The target was a SWIM-type domain-containing protein.

Target sequence (residues cited without a prefix): MDPSLPVIAEELLQEIQKSFRETSQISDELLLALRFVFGTSVVPALDLVDRQSVTRFVSPSGRTVYQVVGSSGKLYTCYASCHFCSCPAFAFSVLRKGDNLVCKHILAIYLSRATGACQEQSISNQHLTALLLPEEK

Starting antibody Fv (heavy chain H: and light chain L:, each numbered sequentially): VH: QVQLVQSGAEVKKPGASVKVSCKASGYIFESYAINWMRQAPGQGLEWMGWIRASGDKTKYADKFQGRVTFTLDTSISTAYMELSRLRSDDTAVYYCARPPGLWAKRLAYWGQGTLVTVSS VL: DVVMTQSPLSLPVTLGQPASISCRSSQSLLDSKGDNLLHWYLQKPGQSPQLLIYKASNRASGVPDRFSGSGSGTDFTLKISRVEAEDVGVYYCMQALEYPYTFGQGTKLEIK

This is the structural model for those sequences.
Amino acid sequence: MDPSLPVIAEELLQEIQKSFRETSQISDELLLALRFVFGTSVVPALDLVDRQSVTRFVSPSGRTVYQVVGSSGKLYTCYASCHFCSCPAFAFSVLRKGDNLVCKHILAIYLSRATGACQEQSISNQHLTALLLPEEK
Amino acid sequence: QVQLVQSGAEVKKPGASVKVSCKASGYIFESYAINWMRQAPGQGLEWMGWIRASGDKTKYADKFQGRVTFTLDTSISTAYMELSRLRSDDTAVYYCARPPGLWAKRLAYWGQGTLVTVSS
Amino acid sequence: DVVMTQSPLSLPVTLGQPASISCRSSQSLLDSKGDNLLHWYLQKPGQSPQLLIYKASNRASGVPDRFSGSGSGTDFTLKISRVEAEDVGVYYCMQALEYPYTFGQGTKLEIK
């Protein structure tokens, strides 16, 4: 369970996962519900999912981090358990809570997991640490 | 209610072009691919490709590559199929169709069809 | 292209009796998730095609339970347990595993 999401948002994502497993689609009703809950992040996030832009990195220690490739090719590092993304929109939306529940990159992680579109990659503990460090390094 | 309404029948000469419209209503137009199929008289269905506004994606069946162009006007929720350099064997009913949900690889909502007749 | 072959092409059936239509593909239609990307459509006289069965065995919304689909890989079957007058038309199988999507030739079901 992700404690940073409201219960209704978590229930919606679970319903999408269940429905997608059975039908291989997101129904019109579920798409409208996504837009009601997540707002303007939905369409950009779905584009990221469709492009297979989300990779889950897993280390031998069991640690995980997500990386999302933006439309410009820029890489965004996200730690889903903490509801964090390295993008400027995440920093801004934390300051303005009422505009968006999550950024498009975090929503793309949730939707990629729910639809089975998340790429998986094994990574060394050293490479995982490098992904968590500031871009300047 | 999801509804796809196509333009009326056309009669064309060989070498001409035809542009068939498909006006959509009752759903989020830009998120779904509009697929195009045709059916020659007394024959089966043939898939021509699809277009989607979200992500600016288009796919053409190789057979039609270079002769068919799909376009959209999202402001009026309308898709277009233009087929050029028409031949008599392009005589068919042309259909637009949409999947039942996002990313479904099947077609649930179909337009009524547009008869295009190519004759000298 | 994936070739879809239906049999029979013409199917006269007595009202109230079962009907069975076969569809064979030139290659397996199983995707990496284990789903068969094979769908069935009915085109009633003078109408557009309508989706009946998706992913080999799942009935589309509003489709009566007398329609059922089965099969996997390359061999698929559509069955109608008890044919009604409204079932008249041409039945098509379609594969959606690879582009271009391809249809079978159609099976014309008639009441004799």
């Amino acid at each position: 369970m992700d404690p940073s999401l409201p219960v209704i948002a978590e229930e919606l994502l679970q319903e999408i996962q269940k429905s997608f497993r059975e039908t291989s689609q997101i129904s019109d009703e579920l798409l409208l519900a996504l837009r009601f809950v997540f707002g303007t992040s939905v369409v950009p996030a779905l584009d990221l999912v469709d492009r297979q832009s989300v990779t889950r990195f897993v280390s031998p220690s069991g640690r995980t981090v997500y990386q999302v490739v933006g439309s410009s090719g820029k890489l965004y590092t996200c730690y889903a358990s903490c509801h964090f993304c390295s993008c400027p929109a995440f920093a801004f939306s934390v300051l303005r809570k009422g505009d968006n529940l999550v950024c498009k990159h975090i929503l793309a992680i949730y939707l990629s997991r729910a639809t089975g579109a998340c790429q998986e990659q094994s990574i060394s503990n050293q490479h995982l640490t490098a992904l968590l460090l500031p871009e300047e390094k | 209610q999801v509804q796809l309404v196509q333009s009326g029948a056309e009669v064309k000469k060989p070498g001409a072009s035809v542009k068939v419209s498909c006006k959509a209503s009752g759903y989020i137009f830009e998120s779904y691919a509009i697929n195009w199929m045709r059916q020659a008289p007394g024959q089966g269905l043939e898939w021509m490709g699809w277009i989607r506004a979200s992500g600016d994606k288009t796919k053409y069946a190789d057979k039609f590559q270079g002769r068919v162009t799909f376009t959209l006007d999202t402001s009026i929720s309308t898709a277009y199929m233009e087929l050029s350099r028409l031949r008599s064997d392009d005589t068919a009913v042309y259909y637009c169709a949409r999947p039942p949900g996002l990313w479904a690889k099947r077609l649930a909502y179909w337009g009524q069809g547009t008869l295009v007749t190519v004759s000298s | 292209d994936v070739v879809m072959t239906q049999s029979p092409l013409s199917l006269p059936v007595t009202l109230g009796q079962p009907a069975s239509i076969s569809c064979r593909s030139s290659q397996s239609l199983l995707d990496s998730k284990g789903d068969n990307l094979l769908h069935w459509y009915l085109q009633k006289p003078g109408q557009s095609p309508q989706l009946l069965i998706y992913k080999a065995s799942n009935r589309a919304s509003g489709v009566p339970d007398r329609f059922s689909g089965s099969g996997s890989g390359t061999d698929f079957t559509l069955k109608i347990s008890r044919v009604e007058a409204e079932d008249v038309g041409v039945y098509y199988c379609m594969q959606a595993l690879e582009y271009p999507y391809t249809f079978g030739q159609g099976t014309k079901l008639e009441i004799k």

All structures and shifts in binding were computational predictions, and none was checked by experiment.

## Design 1

Leucine in place of H:Ser54 (CDR-H2) was combined with glutamate in place of H:Arg106 (CDR-H3). The serine had grazed Val43 and Asp47, and the arginine had hydrogen-bonded to Gln25 and the Thr23 backbone. The pair amounted to a predicted upgrade over the starting antibody and became the reference for further changes.

H:Leu54 packed against the helical residues Val43, Leu46 and Asp47, while H:Glu106 kept only the Gln25 bond. Nearby, the H:Gly55 backbone bonded to Asp47, and H:Ala104 replaced H:Pro100 against Gln25. Covering nonpolar surface plausibly helped, although this design did not separate the two changes.

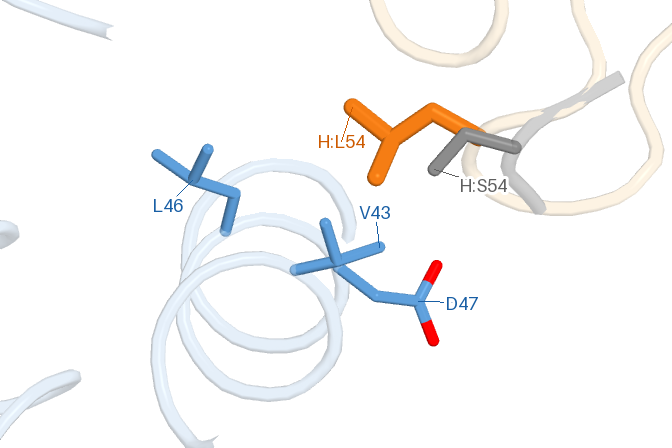
Leucine (orange) in place of H:Ser54 (gray), with target residues Val43, Leu46 and Asp47 in blue. The close-ups each come from a single predicted structure, whose polar contacts are dashed; the description keeps to bonds found in a majority of the models.

## Design 2

Leucine was put in place of H:Ala104, which rested against Gln25 from CDR-H3. Predicted binding stayed put, and the reference was kept. Leucine met the same residue, and H:Tyr27 gained contact with Asp28, but backbone hydrogen bonds involving Gln25, Ile26 and Asp28 were lost. Gains and losses may have cancelled.

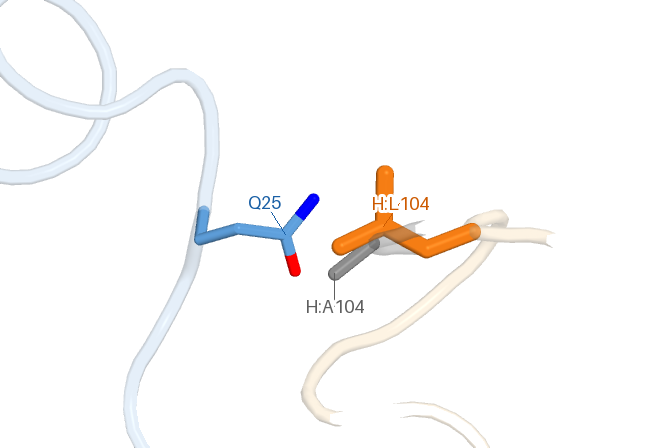
Leucine in place of H:Ala104, beside Gln25.

## Design 3

Tyrosine was tested in place of H:Gly55, whose backbone bonded to Asp47. When it was introduced, modelled binding weakened sharply, so glycine stayed. The complex could not be modelled reliably. This part of CDR-H2 may have lacked room for a ring or needed glycine's backbone flexibility.

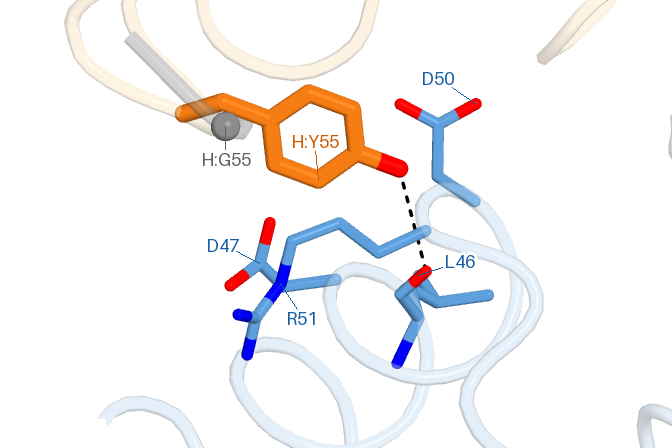
Tyrosine in place of H:Gly55, with Leu46, Asp47, Asp50 and Arg51.

## Design 4

This design carried leucine in place of H:Arg52, a CDR-H2 residue salt-bridged to Asp50. The change represented a large downgrade in predicted binding and was dropped. No dependable binding geometry emerged, but the inability of leucine to pair with a carboxylate was a likely cause.

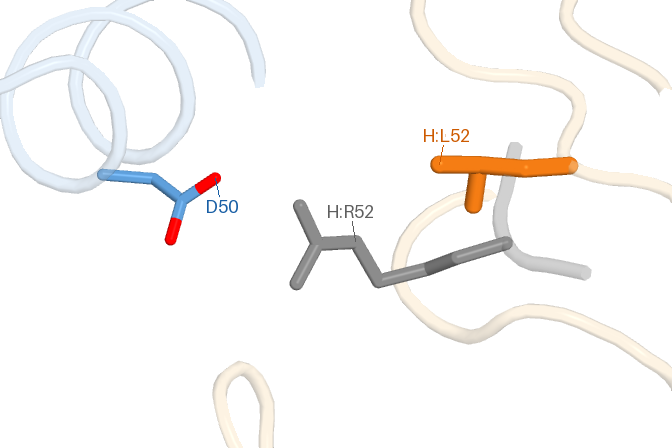
Leucine in place of H:Arg52, with Asp50.

## Design 5

Valine was put in place of H:Tyr32 in CDR-H1. The tyrosine had lain against Leu31 and hydrogen-bonded to the side chain and backbone of Asp28. Computed binding went up, and this design became the reference.

Valine only brushed those residues, but a backbone-to-backbone hydrogen bond formed between H:Pro100 and Asp28. The H:Gly55 bond to Asp47 and the packing of H:Leu102 against Ile26 were lost. Removing the bulky ring may have let the loops settle better around Asp28.

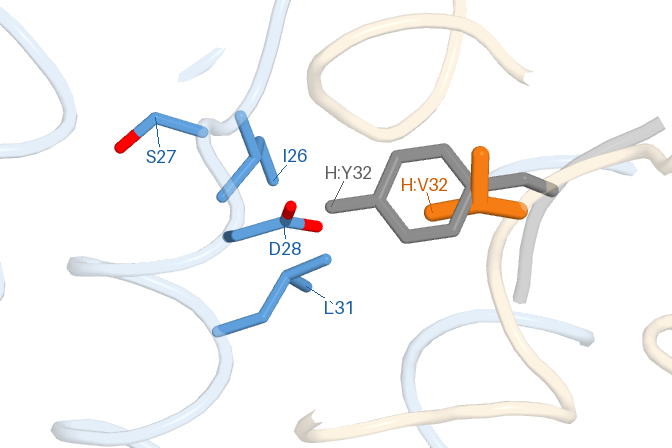
Valine in place of H:Tyr32, with Ile26, Ser27, Asp28 and Leu31.

## Design 6

Serine was reinstated in place of H:Leu54, which covered Val43, Leu46 and Asp47. Once it was introduced, predicted binding fell steeply, and leucine was retained. Serine scarcely reached Val43 and Asp47, and the H:Pro100 bond to Asp28 disappeared, although H:Gly55 and H:Leu102 gained contacts. Made alone, this reversal suggested that the helical patch needed a sizeable nonpolar partner.

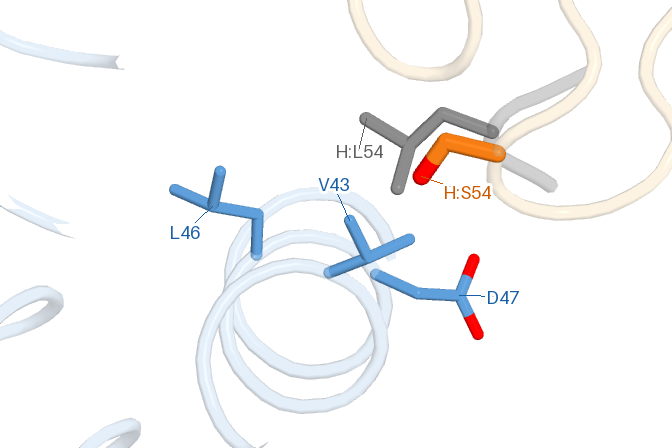
Serine in place of H:Leu54, facing Val43, Leu46 and Asp47.

## Design 7

Valine was tested in place of H:Ser31, a CDR-H1 residue in marginal contact with Leu31, Val43 and Leu46. It counted as an upgrade to predicted binding and was carried into the reference. Valine packed against Leu31 and Leu46, and the H:Gly55 bond to Asp47 returned. Its methyl groups probably suited these leucines better than a hydroxyl had.

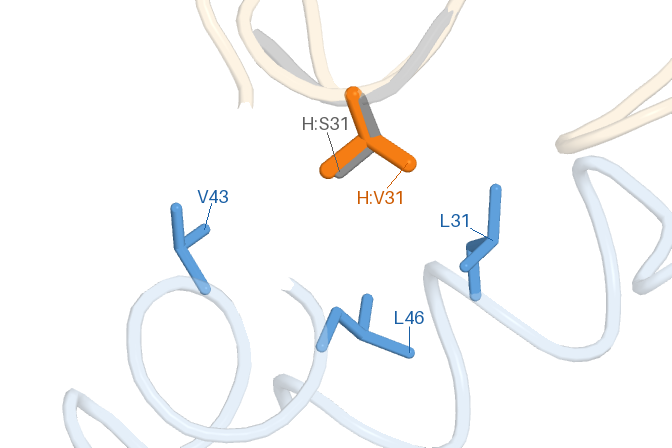
Valine in place of H:Ser31, with Leu31, Val43 and Leu46.

## Design 8

Serine was put in place of H:Lys57, another CDR-H2 salt-bridge partner of Asp50. Modelled binding held level, and the reference stood. Serine made no lasting target contact, suggesting that this bridge was dispensable while H:Arg52 remained.

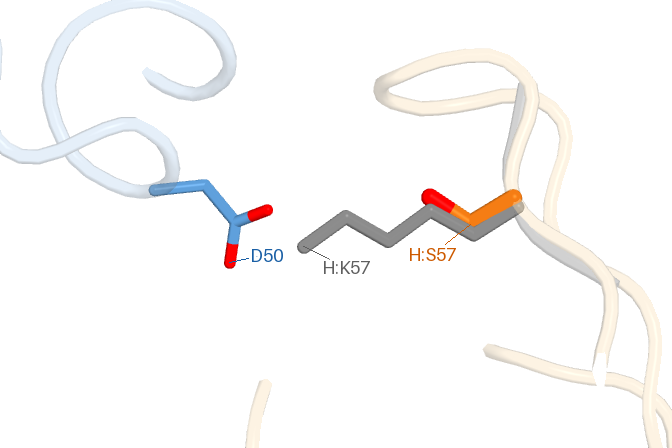
Serine in place of H:Lys57, with Asp50.

## Design 9

This design had serine in place of H:Tyr109, which skimmed Asp28 from the end of CDR-H3. With it introduced, binding was expected to stay about the same, and it was not adopted. Serine had no persistent contact, but the tyrosine had apparently contributed little.

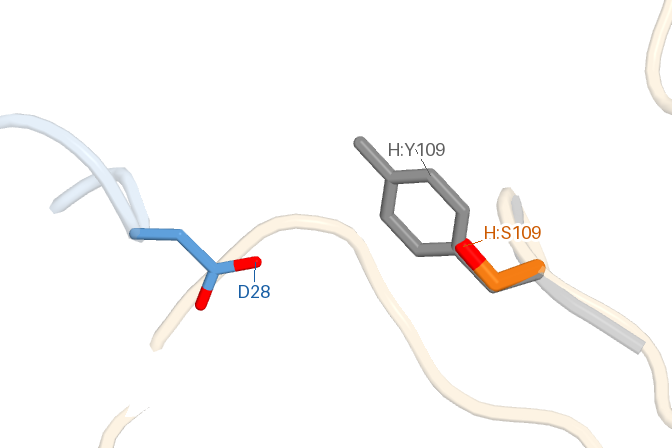
Serine in place of H:Tyr109, with Asp28.

## Design 10

Isoleucine was tested in place of H:Leu54, which sat against Val43, Leu46 and Asp47. The change was neutral for predicted binding, so leucine stayed. Isoleucine kept Leu46 and Asp47, while H:Glu30 took up Val43 and H:Trp103 reached Thr115. Nonpolar bulk seemed to matter more here than exact branching.

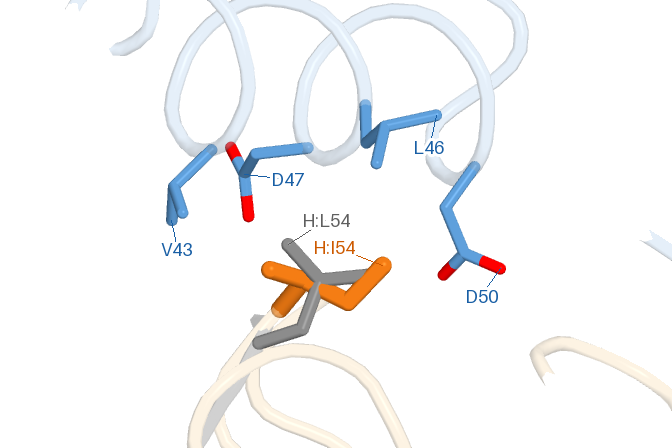
Isoleucine in place of H:Leu54, with Val43, Leu46, Asp47 and Asp50.

## Design 11

Isoleucine was put in place of H:Val32, which lightly touched Asp28 and Leu31. Computed binding hardly moved, and valine was kept. Isoleucine's contacts were equally faint. The H:Pro100 bond to Asp28 gave way to one between the H:Gly101 backbone and Gln25, so the advantage over tyrosine probably did not rest on that particular bond.

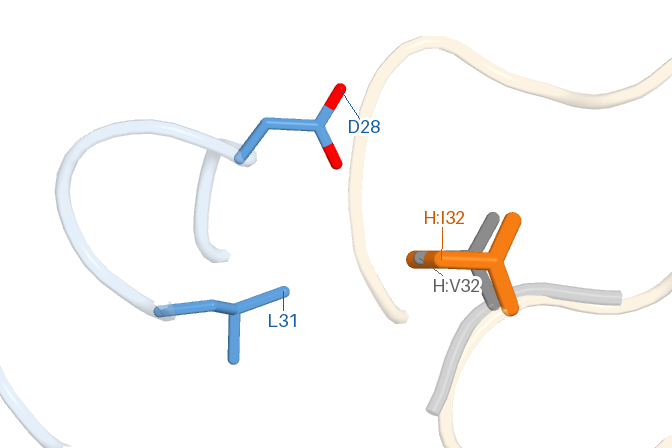
Isoleucine in place of H:Val32, near Asp28 and Leu31.

## Design 12

Methionine was tested in place of H:Tyr109, at the fringe of Asp28. After its introduction, predicted binding remained similar, and the reference was unchanged. Methionine also only grazed Asp28, consistent with a peripheral, tolerant position.

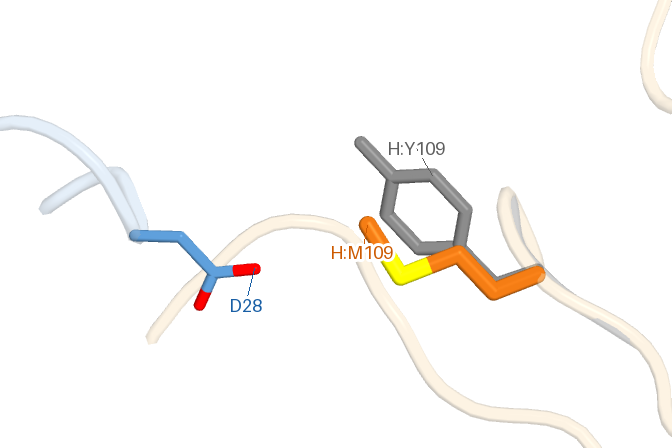
Methionine in place of H:Tyr109, near Asp28.

## Design 13

Asparagine in place of H:Gly26 (CDR-H1) was combined with tyrosine in place of H:Arg52. The glycine had brushed Leu32, and the arginine had formed a salt bridge with Asp50. Together they were a predicted downgrade and were discarded.

Asparagine still only brushed Leu32, and tyrosine hardly engaged Asp50. Added packing by H:Val31, H:Leu54 and H:Leu102 did not compensate. The lost salt bridge was the likelier cause, given design 4, although neither change was tested alone.

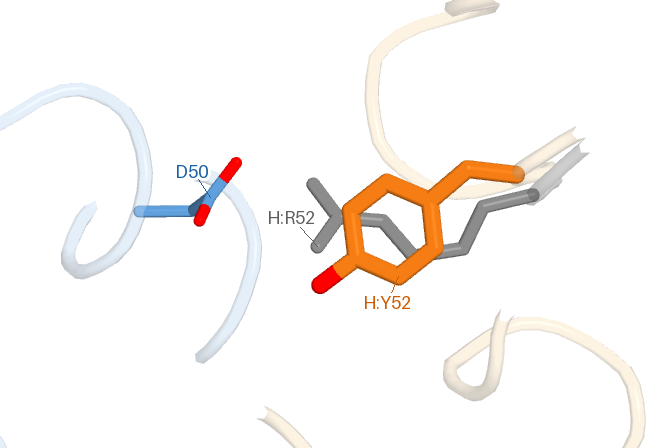
Tyrosine in place of H:Arg52, with Asp50.

## Design 14

Glutamate in place of H:Lys57 reversed the charge of a residue paired with Asp50. Predicted binding stayed put, and lysine was retained. The glutamate lay near the like-charged Asp50 without evident cost. The contacts did not explain this tolerance, though it agreed with the serine result.

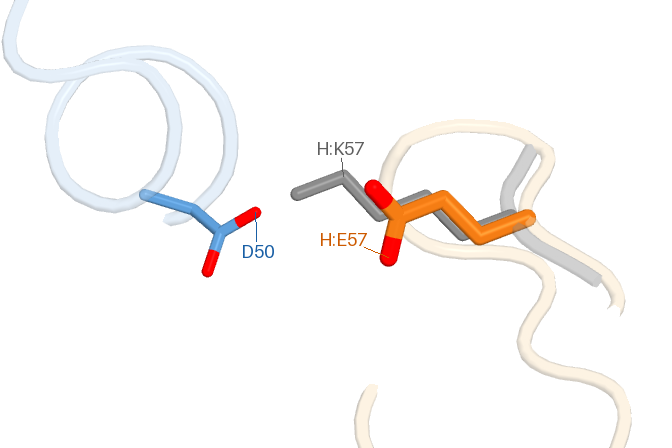
Glutamate in place of H:Lys57, near Asp50.

## Design 15

Tyrosine was put in place of H:Glu106, which hydrogen-bonded to Gln25. When it was introduced, modelled binding was much the same, and glutamate stayed. Tyrosine also bonded to Gln25, as arginine had, suggesting that this neutral amide accepted varied polar partners.

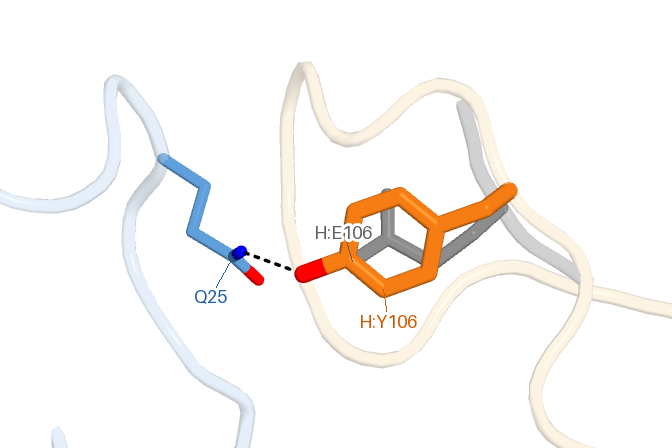
Tyrosine in place of H:Glu106, beside Gln25.

## Design 16

Asparagine was tested in place of H:Arg98, which formed a salt bridge with Asp28 from the base of CDR-H3. It registered as neutral for predicted binding and was not carried forward. Asparagine made no stable target contact, so the bridge appeared to offer little net benefit.

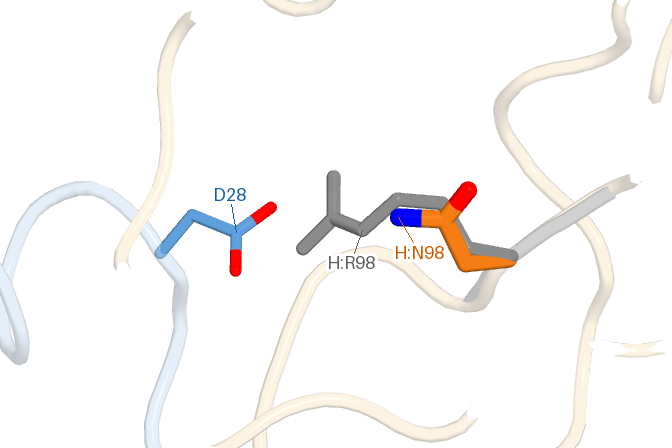
Asparagine in place of H:Arg98, with Asp28.

## Design 17

Lysine was put in place of H:Gly101, which lay loosely along Gln25 to Asp28 within CDR-H3. Computed binding went down markedly, and glycine was kept. Lysine packed against Gln25 and Ser27, but H:Val31 lost Leu31, and the bonds from H:Pro100 to Asp28 and H:Glu106 to Gln25 disappeared. The long side chain probably pushed the surfaces out of register.

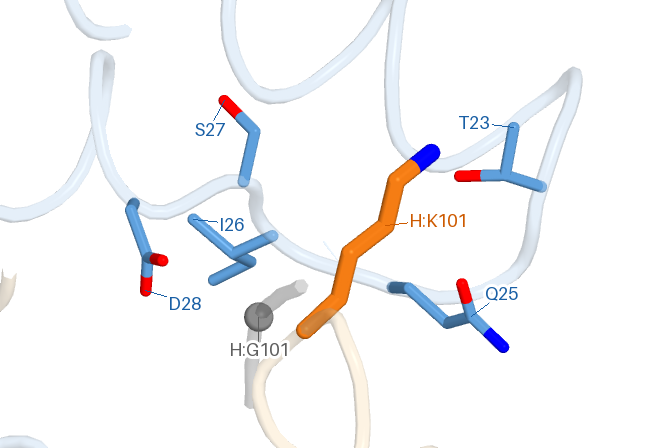
Lysine in place of H:Gly101, with Thr23, Gln25, Ile26, Ser27 and Asp28.

## Preferences of the target

Design 7 ranked highest, with predicted binding far better than that of the starting antibody. It carried valine in place of both H:Ser31 and H:Tyr32, leucine in place of H:Ser54 and glutamate in place of H:Arg106.

Its sequence was: VH: QVQLVQSGAEVKKPGASVKVSCKASGYIFEVVAINWMRQAPGQGLEWMGWIRALGDKTKYADKFQGRVTFTLDTSISTAYMELSRLRSDDTAVYYCARPPGLWAKELAYWGQGTLVTVSS VL: DVVMTQSPLSLPVTLGQPASISCRSSQSLLDSKGDNLLHWYLQKPGQSPQLLIYKASNRASGVPDRFSGSGSGTDFTLKISRVEAEDVGVYYCMQALEYPYTFGQGTKLEIK

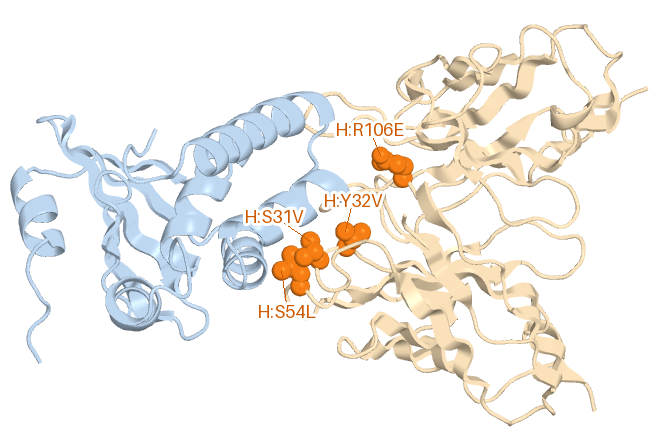
The final complex, with the target in pale blue, the binder in pale orange and the changed side chains as orange spheres.

The predictions favored aliphatic side chains against the target's helices: valine at H:31 for Leu31 and Leu46, and leucine or isoleucine at H:54 near Val43 and Leu46. They also favored arginine at H:52 opposite Asp50, and valine or isoleucine over tyrosine at H:32. H:Ile28, H:Leu102 and H:Trp103 supplied further modelled packing, and L:Lys33 and L:Lys55 bonded to Ser24 and the Thr23 backbone, respectively, but none of these was varied.

Positions H:57, H:98, H:104, H:106 and H:109 tolerated the replacements tried, even where a salt bridge was lost. The predictions argued against shrinking H:54 to serine, removing the charge at H:52, or putting large side chains in place of H:Gly55 or H:Gly101.